Student: The starting design is an antibody Fv against a DUF2783 domain-containing protein from Pseudomonadota.

Target: MNNKSLNRAPNIPDPDGFYEELINAQRDLSDEQADIFVSKLALILANHVGERAVLREALGLARNNTLSMNE

Starting design: VH: EVQLVESGGGLVKPGGSLRLSCAASGFTFSSVSMNWVRQAPGKGLEWVGRILPKIYGYPTDYAAPVKGRFTISRDDSKNTLYLQMNSLKSEDTAVYYCTTKVFDFKRRTLSEYWGQGTLVTVSS VL: QSVLTQPPSVSGAPGQRVTISCTGSSSNIGGGYYVYWYQQLPGTAPKLIIYGNDRRASGVPDRFSASKSGPSASLAITGLQAEDEADYYCQSYDDSESPGYVFGTGTKVTVL

Structure prediction before any mutation:
Amino acid sequence: MNNKSLNRAPNIPDPDGFYEELINAQRDLSDEQADIFVSKLALILANHVGERAVLREALGLARNNTLSMNE
Amino acid sequence: EVQLVESGGGLVKPGGSLRLSCAASGFTFSSVSMNWVRQAPGKGLEWVGRILPKIYGYPTDYAAPVKGRFTISRDDSKNTLYLQMNSLKSEDTAVYYCTTKVFDFKRRTLSEYWGQGTLVTVSS
Amino acid sequence: QSVLTQPPSVSGAPGQRVTISCTGSSSNIGGGYYVYWYQQLPGTAPKLIIYGNDRRASGVPDRFSASKSGPSASLAITGLQAEDEADYYCQSYDDSESPGYVFGTGTKVTVL
Repeated sequence: MNNKSLNRAPNIPDPDGFYEELINAQRDLSDEQADIFVSKLALILANHVGERAVLREALGLARNNTLSMNE
Repeated sequence: EVQLVESGGGLVKPGGSLRLSCAASGFTFSSVSMNWVRQAPGKGLEWVGRILPKIYGYPTDYAAPVKGRFTISRDDSKNTLYLQMNSLKSEDTAVYYCTTKVFDFKRRTLSEYWGQGTLVTVSS
Repeated sequence: QSVLTQPPSVSGAPGQRVTISCTGSSSNIGGGYYVYWYQQLPGTAPKLIIYGNDRRASGVPDRFSASKSGPSASLAITGLQAEDEADYYCQSYDDSESPGYVFGTGTKVTVL
């Protein structure tokens, strides 16, 4: 195992404030444009993280969480 | 539709304890932060504390005057927020509100909901 | 302890414009955190009227507007009406030693 893993503890001060910034950044976008925006944002943030093992862990977490919502 | 209903307020002596509840309905309780805000009679609003949702592991933050005396918890299975108040002082006398921000990420909007409040009186 | 400073009161005649200032610091509004504005009618719970510095909540008339500059924010009410007579509070996140939300001191709007 390496010593790089996904940080799962709270790491964003004022997470509700960030959620608000996220929705405001999509102000006046169509639904199609907003979907593209979220995809582009994910790739920009993934590039900043830059560690493939962390990114794989994040993909797995996001997928499992999404599948649990649809059950 | 959306409802927040506080309960458990009343008269308590200094040094005493009281537990407030906030019953929630009409939204996905487990995905939102929950807040307590208080207002002393004739005074302004004061944020008391908050608890983050399950995805973050329920961390809490408190305003300085209540830190160490108040504990916020939640039971997502009962859609209920709690405020345990210990070592109560006369300056804790206030109407206590629960409140939450509900984000609609599909519509990209914010709604905010408040209960009607419950009165806590700390007096000899 | 950080606090957001508002004037204790402002007044205006029907149809006029009033503004309410909200002054914070580098640990809250000046640190880039959003400003929220609340209206509290007598005997009622507060109601969110502005979020995201300048975005009106649902159902809020367009005569309410807000802006932010540096550590300060401003709420403006144009076309002042009798029903606007209320207490108004700003709010922001504060990331200082006791992180959390802080409210402004409150402003009573009186319609003459």

How does it sit?

Tutor: Every structure and effect here comes from prediction, not measurement. Numbering is sequential along each chain; HC and LC mark the antibody's heavy and light chains, and unprefixed residues are the target's.

HC CDR-H3 lies against a target helix at Y19, L22 and I23 and reaches D31. LC residues surround E20 on that helix, while both chains meet the loop running from P10 to D14.

Student: The first step is HC F105Y with LC R55K. HC F105 rests on Y19, L22 and I23; LC R55 sits near the like-charged R27.

Tutor: The predicted effect is negative, and no reliable pose emerges. A hydroxyl may suit that hydrophobic patch poorly, though the mutations aren't tested separately.

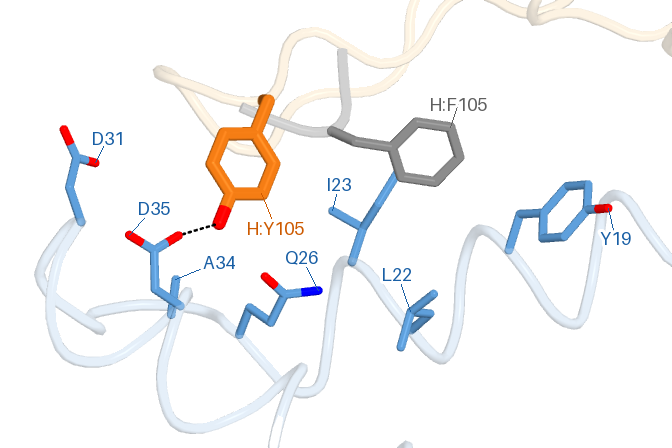
HC F105Y near Y19, L22 and I23, with the old side chain gray, the new one orange and target residues blue. Dashes in these pictures mark polar contacts in a single prediction; only those that persist from model to model count as bonds in the text.

Student: What about HC F103Y/F105L with LC P99A? HC F103 covers D16, Y19, E20 and I23, HC F105 its hydrophobic patch, and LC P99 nothing consistently.

Tutor: The set is predicted to be harmless, and the template stays. HC Y103 keeps most of the packing and hydrogen-bonds to the D16 backbone, while HC L105 retains only I23. Small gains and losses may cancel.

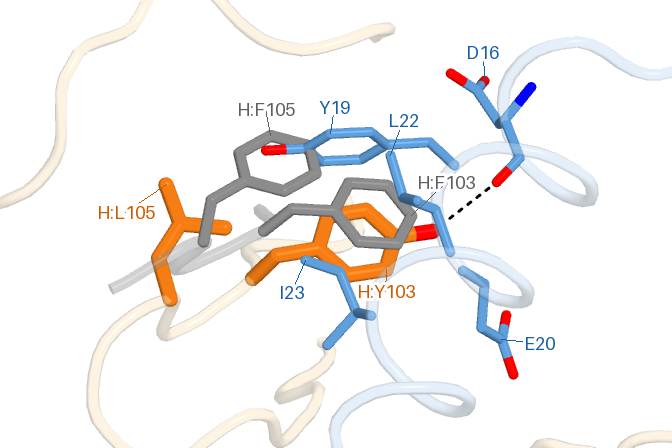
HC F103Y/F105L with D16, Y19, E20, L22 and I23.

Student: And LC Y51F/D54N? The framework residue LC Y51 leans on E20, and LC D54 forms a salt bridge with R27.

Tutor: Predicted binding is about the same, so neither is kept. LC F51 only grazes E20, and LC N54 has no lasting contact. The bridge seems dispensable, although new hydrogen bonds from HC R108 may compensate.

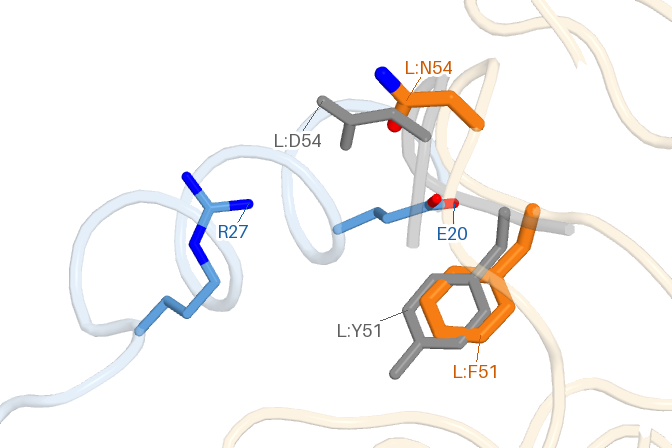
LC Y51F/D54N with E20 and R27.

Student: Next is HC S33T/R108S. HC S33 hydrogen-bonds to D16. HC R108 lies against I23, Q26 and A34, bonds to the L29 backbone and pairs with D31.

Tutor: This comes out behind in the prediction, with uncertain placement. Serine lacks arginine's reach and charge, a plausible cause, but the threonine could contribute.

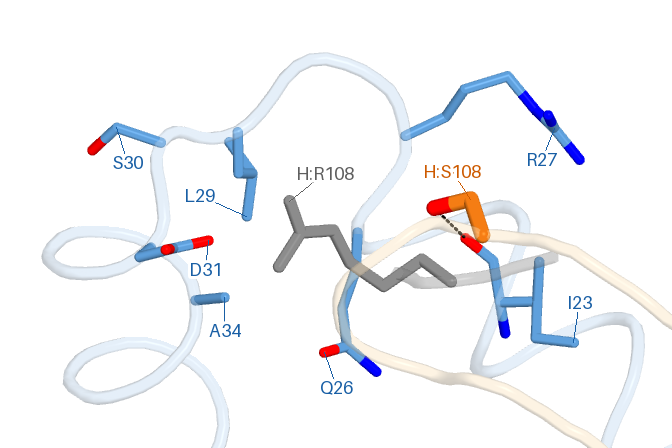
HC R108S near Q26, L29, D31 and A34.

Student: How about HC P59V with LC Y36I/G52K? HC P59 touches P10, LC Y36 packs against and hydrogen-bonds to E20, and LC G52 bonds to E20 through its backbone.

Tutor: A predicted loss, without a dependable pose. Lysine might crowd the space that glycine leaves beside E20, but any of the mutations could be responsible.

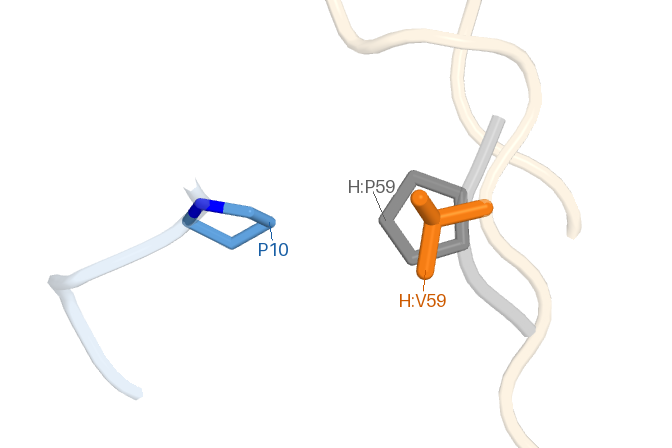
HC P59V beside P10, with the variant laid onto the earlier design's pose.

Student: Then LC Y34L/R55Y. LC Y34 contacts E20 and E21 and hydrogen-bonds to N24; LC R55 faces R27.

Tutor: Predicted binding is stronger, and this becomes the template. LC L34 gives up the hydrogen bond but fits against G17, E20 and E21. LC Y55 lies on N24 and R27, plausibly replacing charge repulsion with packing. The pair shares the credit, and it gains despite losing LC D54's salt bridge.

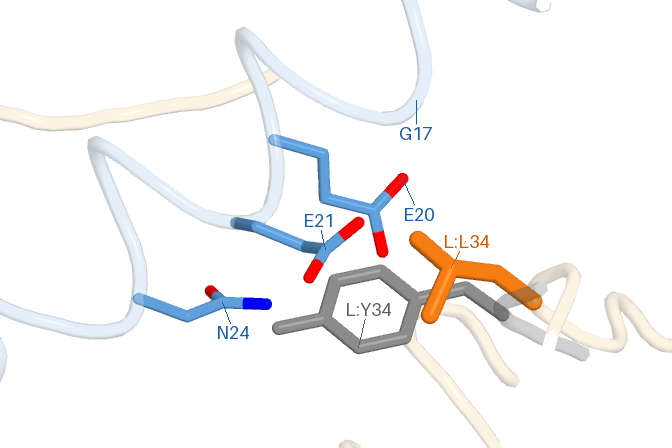
LC Y34L with G17, E20, E21 and N24.

Student: What of HC R108S with LC Y93N? The arginine holds Q26, L29, D31 and A34, and LC Y93 covers P13 and D14.

Tutor: There is a large predicted loss, and no trustworthy pose. Shortening both side chains probably loosens two separate parts of the interface at once.

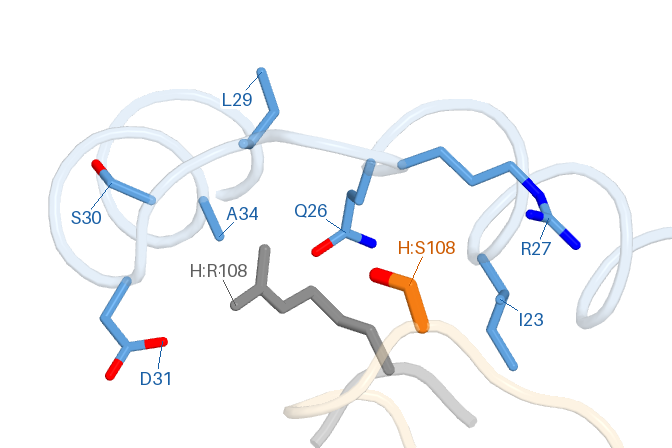
HC R108S near Q26, L29, D31 and A34.

Student: And LC Y36F/Y93A, changing the tyrosines at E20 and at P13 and D14?

Tutor: That is predicted to be harmful. LC F36 still meets E20 but cannot hydrogen-bond, and LC A93 scarcely reaches D14. HC contacts with P10 also go, so a looser hold on the target loop may matter.

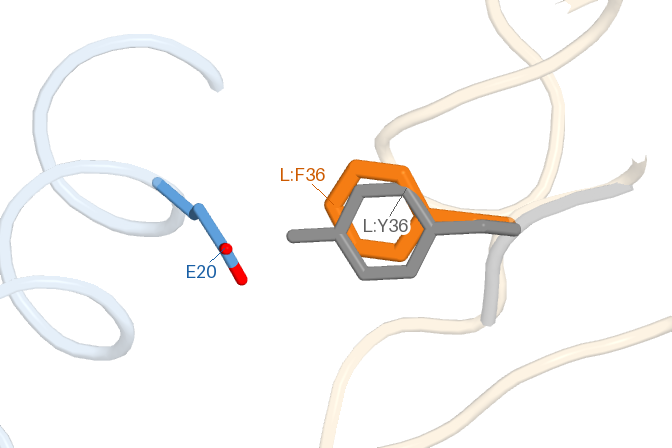
LC Y36F beside E20, with the old binder laid onto the new pose.

Student: Now HC F105Y with LC L34K/G52N. The old residues meet, respectively, Y19, L22 and I23; G17, E20 and E21; and E20 by a backbone bond.

Tutor: It falls far behind in the prediction, with no convincing pose. HC F105Y and replacement of LC G52 have each appeared in losses before, which casts suspicion on both without isolating either.

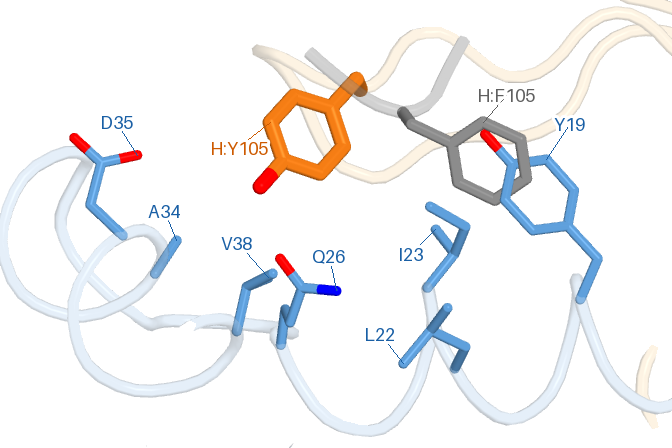
HC F105Y near Y19, L22 and I23.

Student: What happens with HC F103Y and LC Y55W? HC F103 spans D16, Y19, E20 and I23, and LC Y55 lies on N24 and R27.

Tutor: Predicted binding is weaker. HC Y103 again bonds to the D16 backbone, while LC W55 keeps R27 but loses N24. Since HC F103Y was tolerated in an earlier combination, the bulkier tryptophan is the likelier cause.

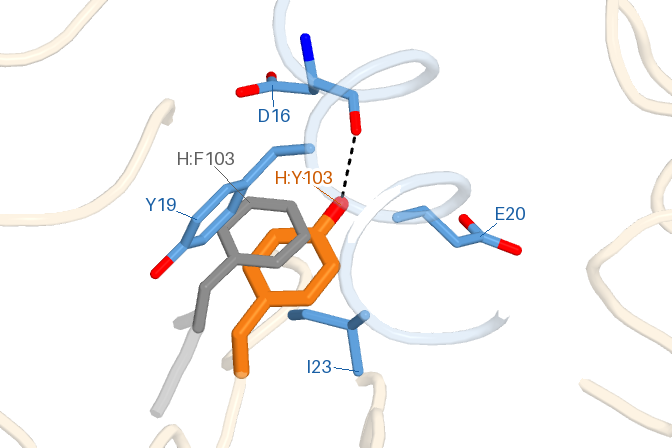
HC F103Y with D16, Y19, E20 and I23.

Student: Next, HC I55Y with LC Y51Q. HC I55 just brushes R8 and Y19, and LC Y51 leans on E20.

Tutor: The predicted effect is positive, and both join the template. HC Y55 reaches L61, while LC Q51 only skims E20 and R27. The longer aromatic side chain may add useful packing, or glutamine may suit the charged surroundings better.

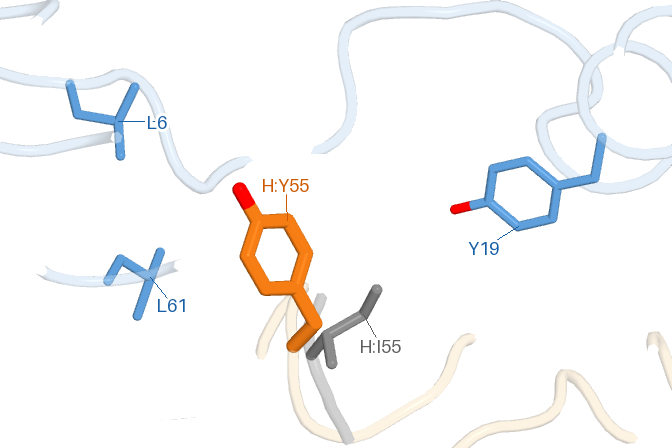
HC I55Y with L6, Y19 and L61.

Student: What about HC S31E with LC L34Y/Q51Y? HC S31 has no regular contact, LC L34 sits on G17, E20 and E21, and LC Q51 skims E20 and R27.

Tutor: This comes out behind in the prediction. The restored tyrosines recover their original contacts, including the N24 hydrogen bond, but packing on G17 and L61 goes; HC E31 finds no partner. Smaller residues may fit better here, though added negative charge near an acidic target could also hurt.

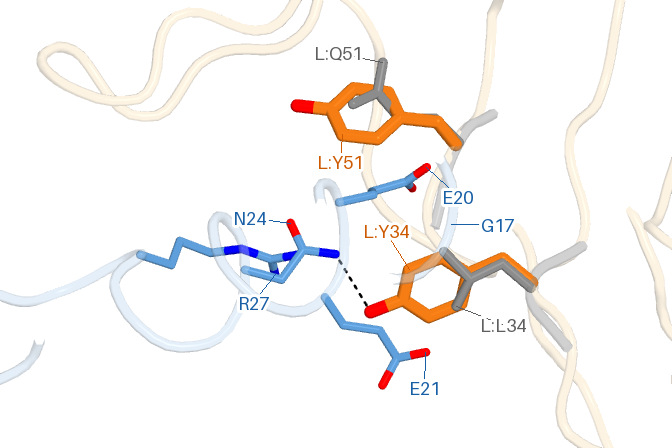
LC L34Y/Q51Y with G17, E20, E21, N24 and R27.

Student: Then HC Y56W/R108Q with LC Y55T. HC Y56 touches P10 and hydrogen-bonds to Y19, HC R108 holds Q26, L29, D31 and A34, and LC Y55 covers N24 and R27.

Tutor: A predicted loss. HC W56 keeps those contacts and adds A9, but HC Q108 reaches only Q26, and LC T55 hardly meets R27. Losing the D31 salt bridge and the aromatic packing probably outweighs the addition.

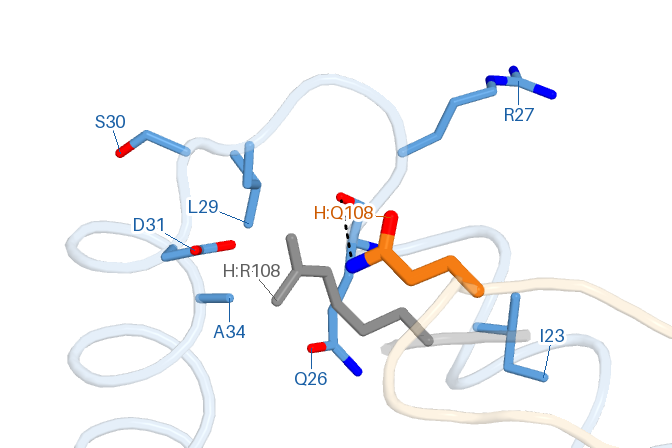
HC R108Q with Q26, L29, D31 and A34.

Student: And HC Y56S with LC Y36I? The former tyrosine meets P10 and Y19; the latter packs against and bonds to E20.

Tutor: The prediction is essentially unchanged, and the template stands. Both replacements make only faint contact, but HC K101 forms a salt bridge with E20, perhaps compensating. Neither tyrosine looks indispensable, which shifts suspicion toward the partners of LC Y36 mutations in earlier losses.

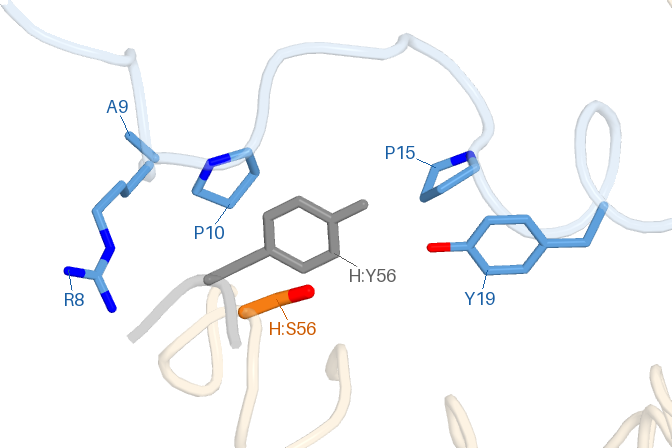
HC Y56S near P10, P15 and Y19.

Student: How about HC F103L with LC L34H? HC F103 spans D16, Y19, E20 and I23, and LC L34 covers G17, E20 and E21.

Tutor: Predicted binding is much weaker. HC L103 keeps only Y19 and I23, LC H34 loses G17, and HC F105 slips off L22. The helix seems to need a broad ring at HC 103, although the histidine may share the blame.

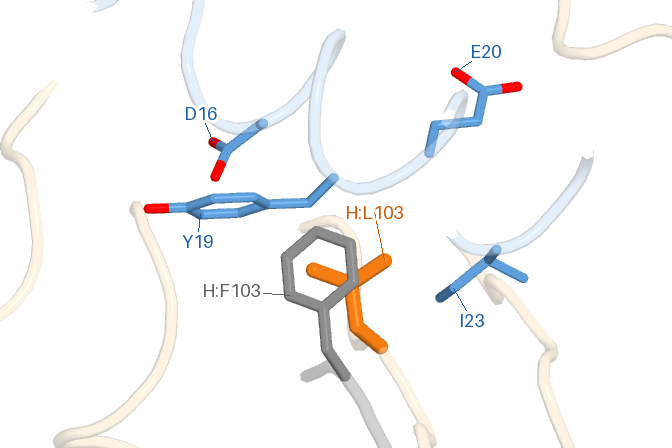
HC F103L with D16, Y19, E20 and I23.

Student: What of HC G57R/L110R with LC D54I? HC L110 rests on E20 in this template; the others have no persistent contact.

Tutor: This comes out ahead in the prediction and is kept. HC R110 preserves the packing and adds a salt bridge to E20, the likeliest reason, and LC Q51 now settles against E20 too. LC I54 makes no stable contact, and HC R57 sits near the like-charged R8, so contacts show no benefit from either.

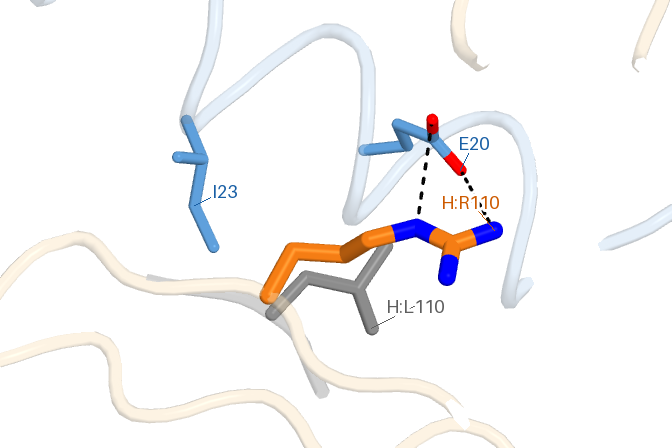
HC L110R with E20 and I23.

Student: Which design is best overall?

Tutor: That one, carrying HC I55Y/G57R/L110R and LC Y34L/Y51Q/D54I/R55Y. It is far ahead of the start in the prediction, though its modelled interface is only moderately confident. HC Y55 now rests on R8 instead of L61.

Final design: VH: EVQLVESGGGLVKPGGSLRLSCAASGFTFSSVSMNWVRQAPGKGLEWVGRILPKYYRYPTDYAAPVKGRFTISRDDSKNTLYLQMNSLKSEDTAVYYCTTKVFDFKRRTRSEYWGQGTLVTVSS VL: QSVLTQPPSVSGAPGQRVTISCTGSSSNIGGGYLVYWYQQLPGTAPKLIIQGNIYRASGVPDRFSASKSGPSASLAITGLQAEDEADYYCQSYDDSESPGYVFGTGTKVTVL

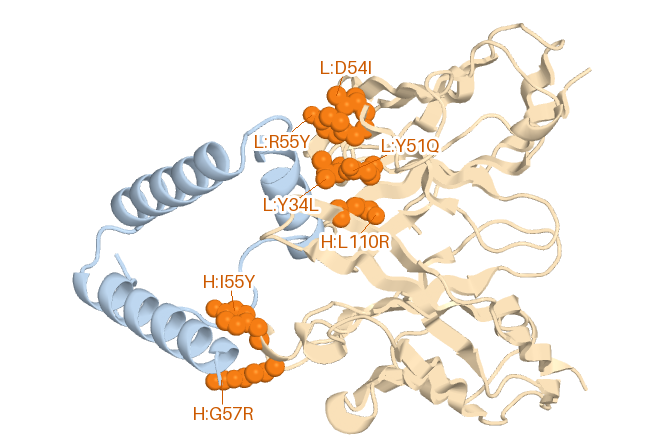
The whole final complex, with the target pale blue, the binder pale orange and side chains that differ from the start as orange spheres.

Student: So what does this target want from a binder?

Tutor: The mutations came in groups, so single positions remain inferences. The predictions favor covering Y19, L22 and I23 with an aromatic ring at HC 103 and a nonpolar side chain at HC 105. They favor long positive side chains for the acids: HC R108 at D31 and HC R110 at E20.

Along the rest of the helix, they favor leucine at LC 34, glutamine at LC 51, glycine at LC 52, and tyrosine at LC 55 against N24 and R27. On the loop, they favor LC Y93 over P13 and D14, with HC Y55 nearby. HC Y56 and LC Y36 appear more replaceable.

The predictions argue against shortening HC R108 or LC Y93, leucine at HC 103, tyrosine at HC 105, and giving LC 52 a side chain.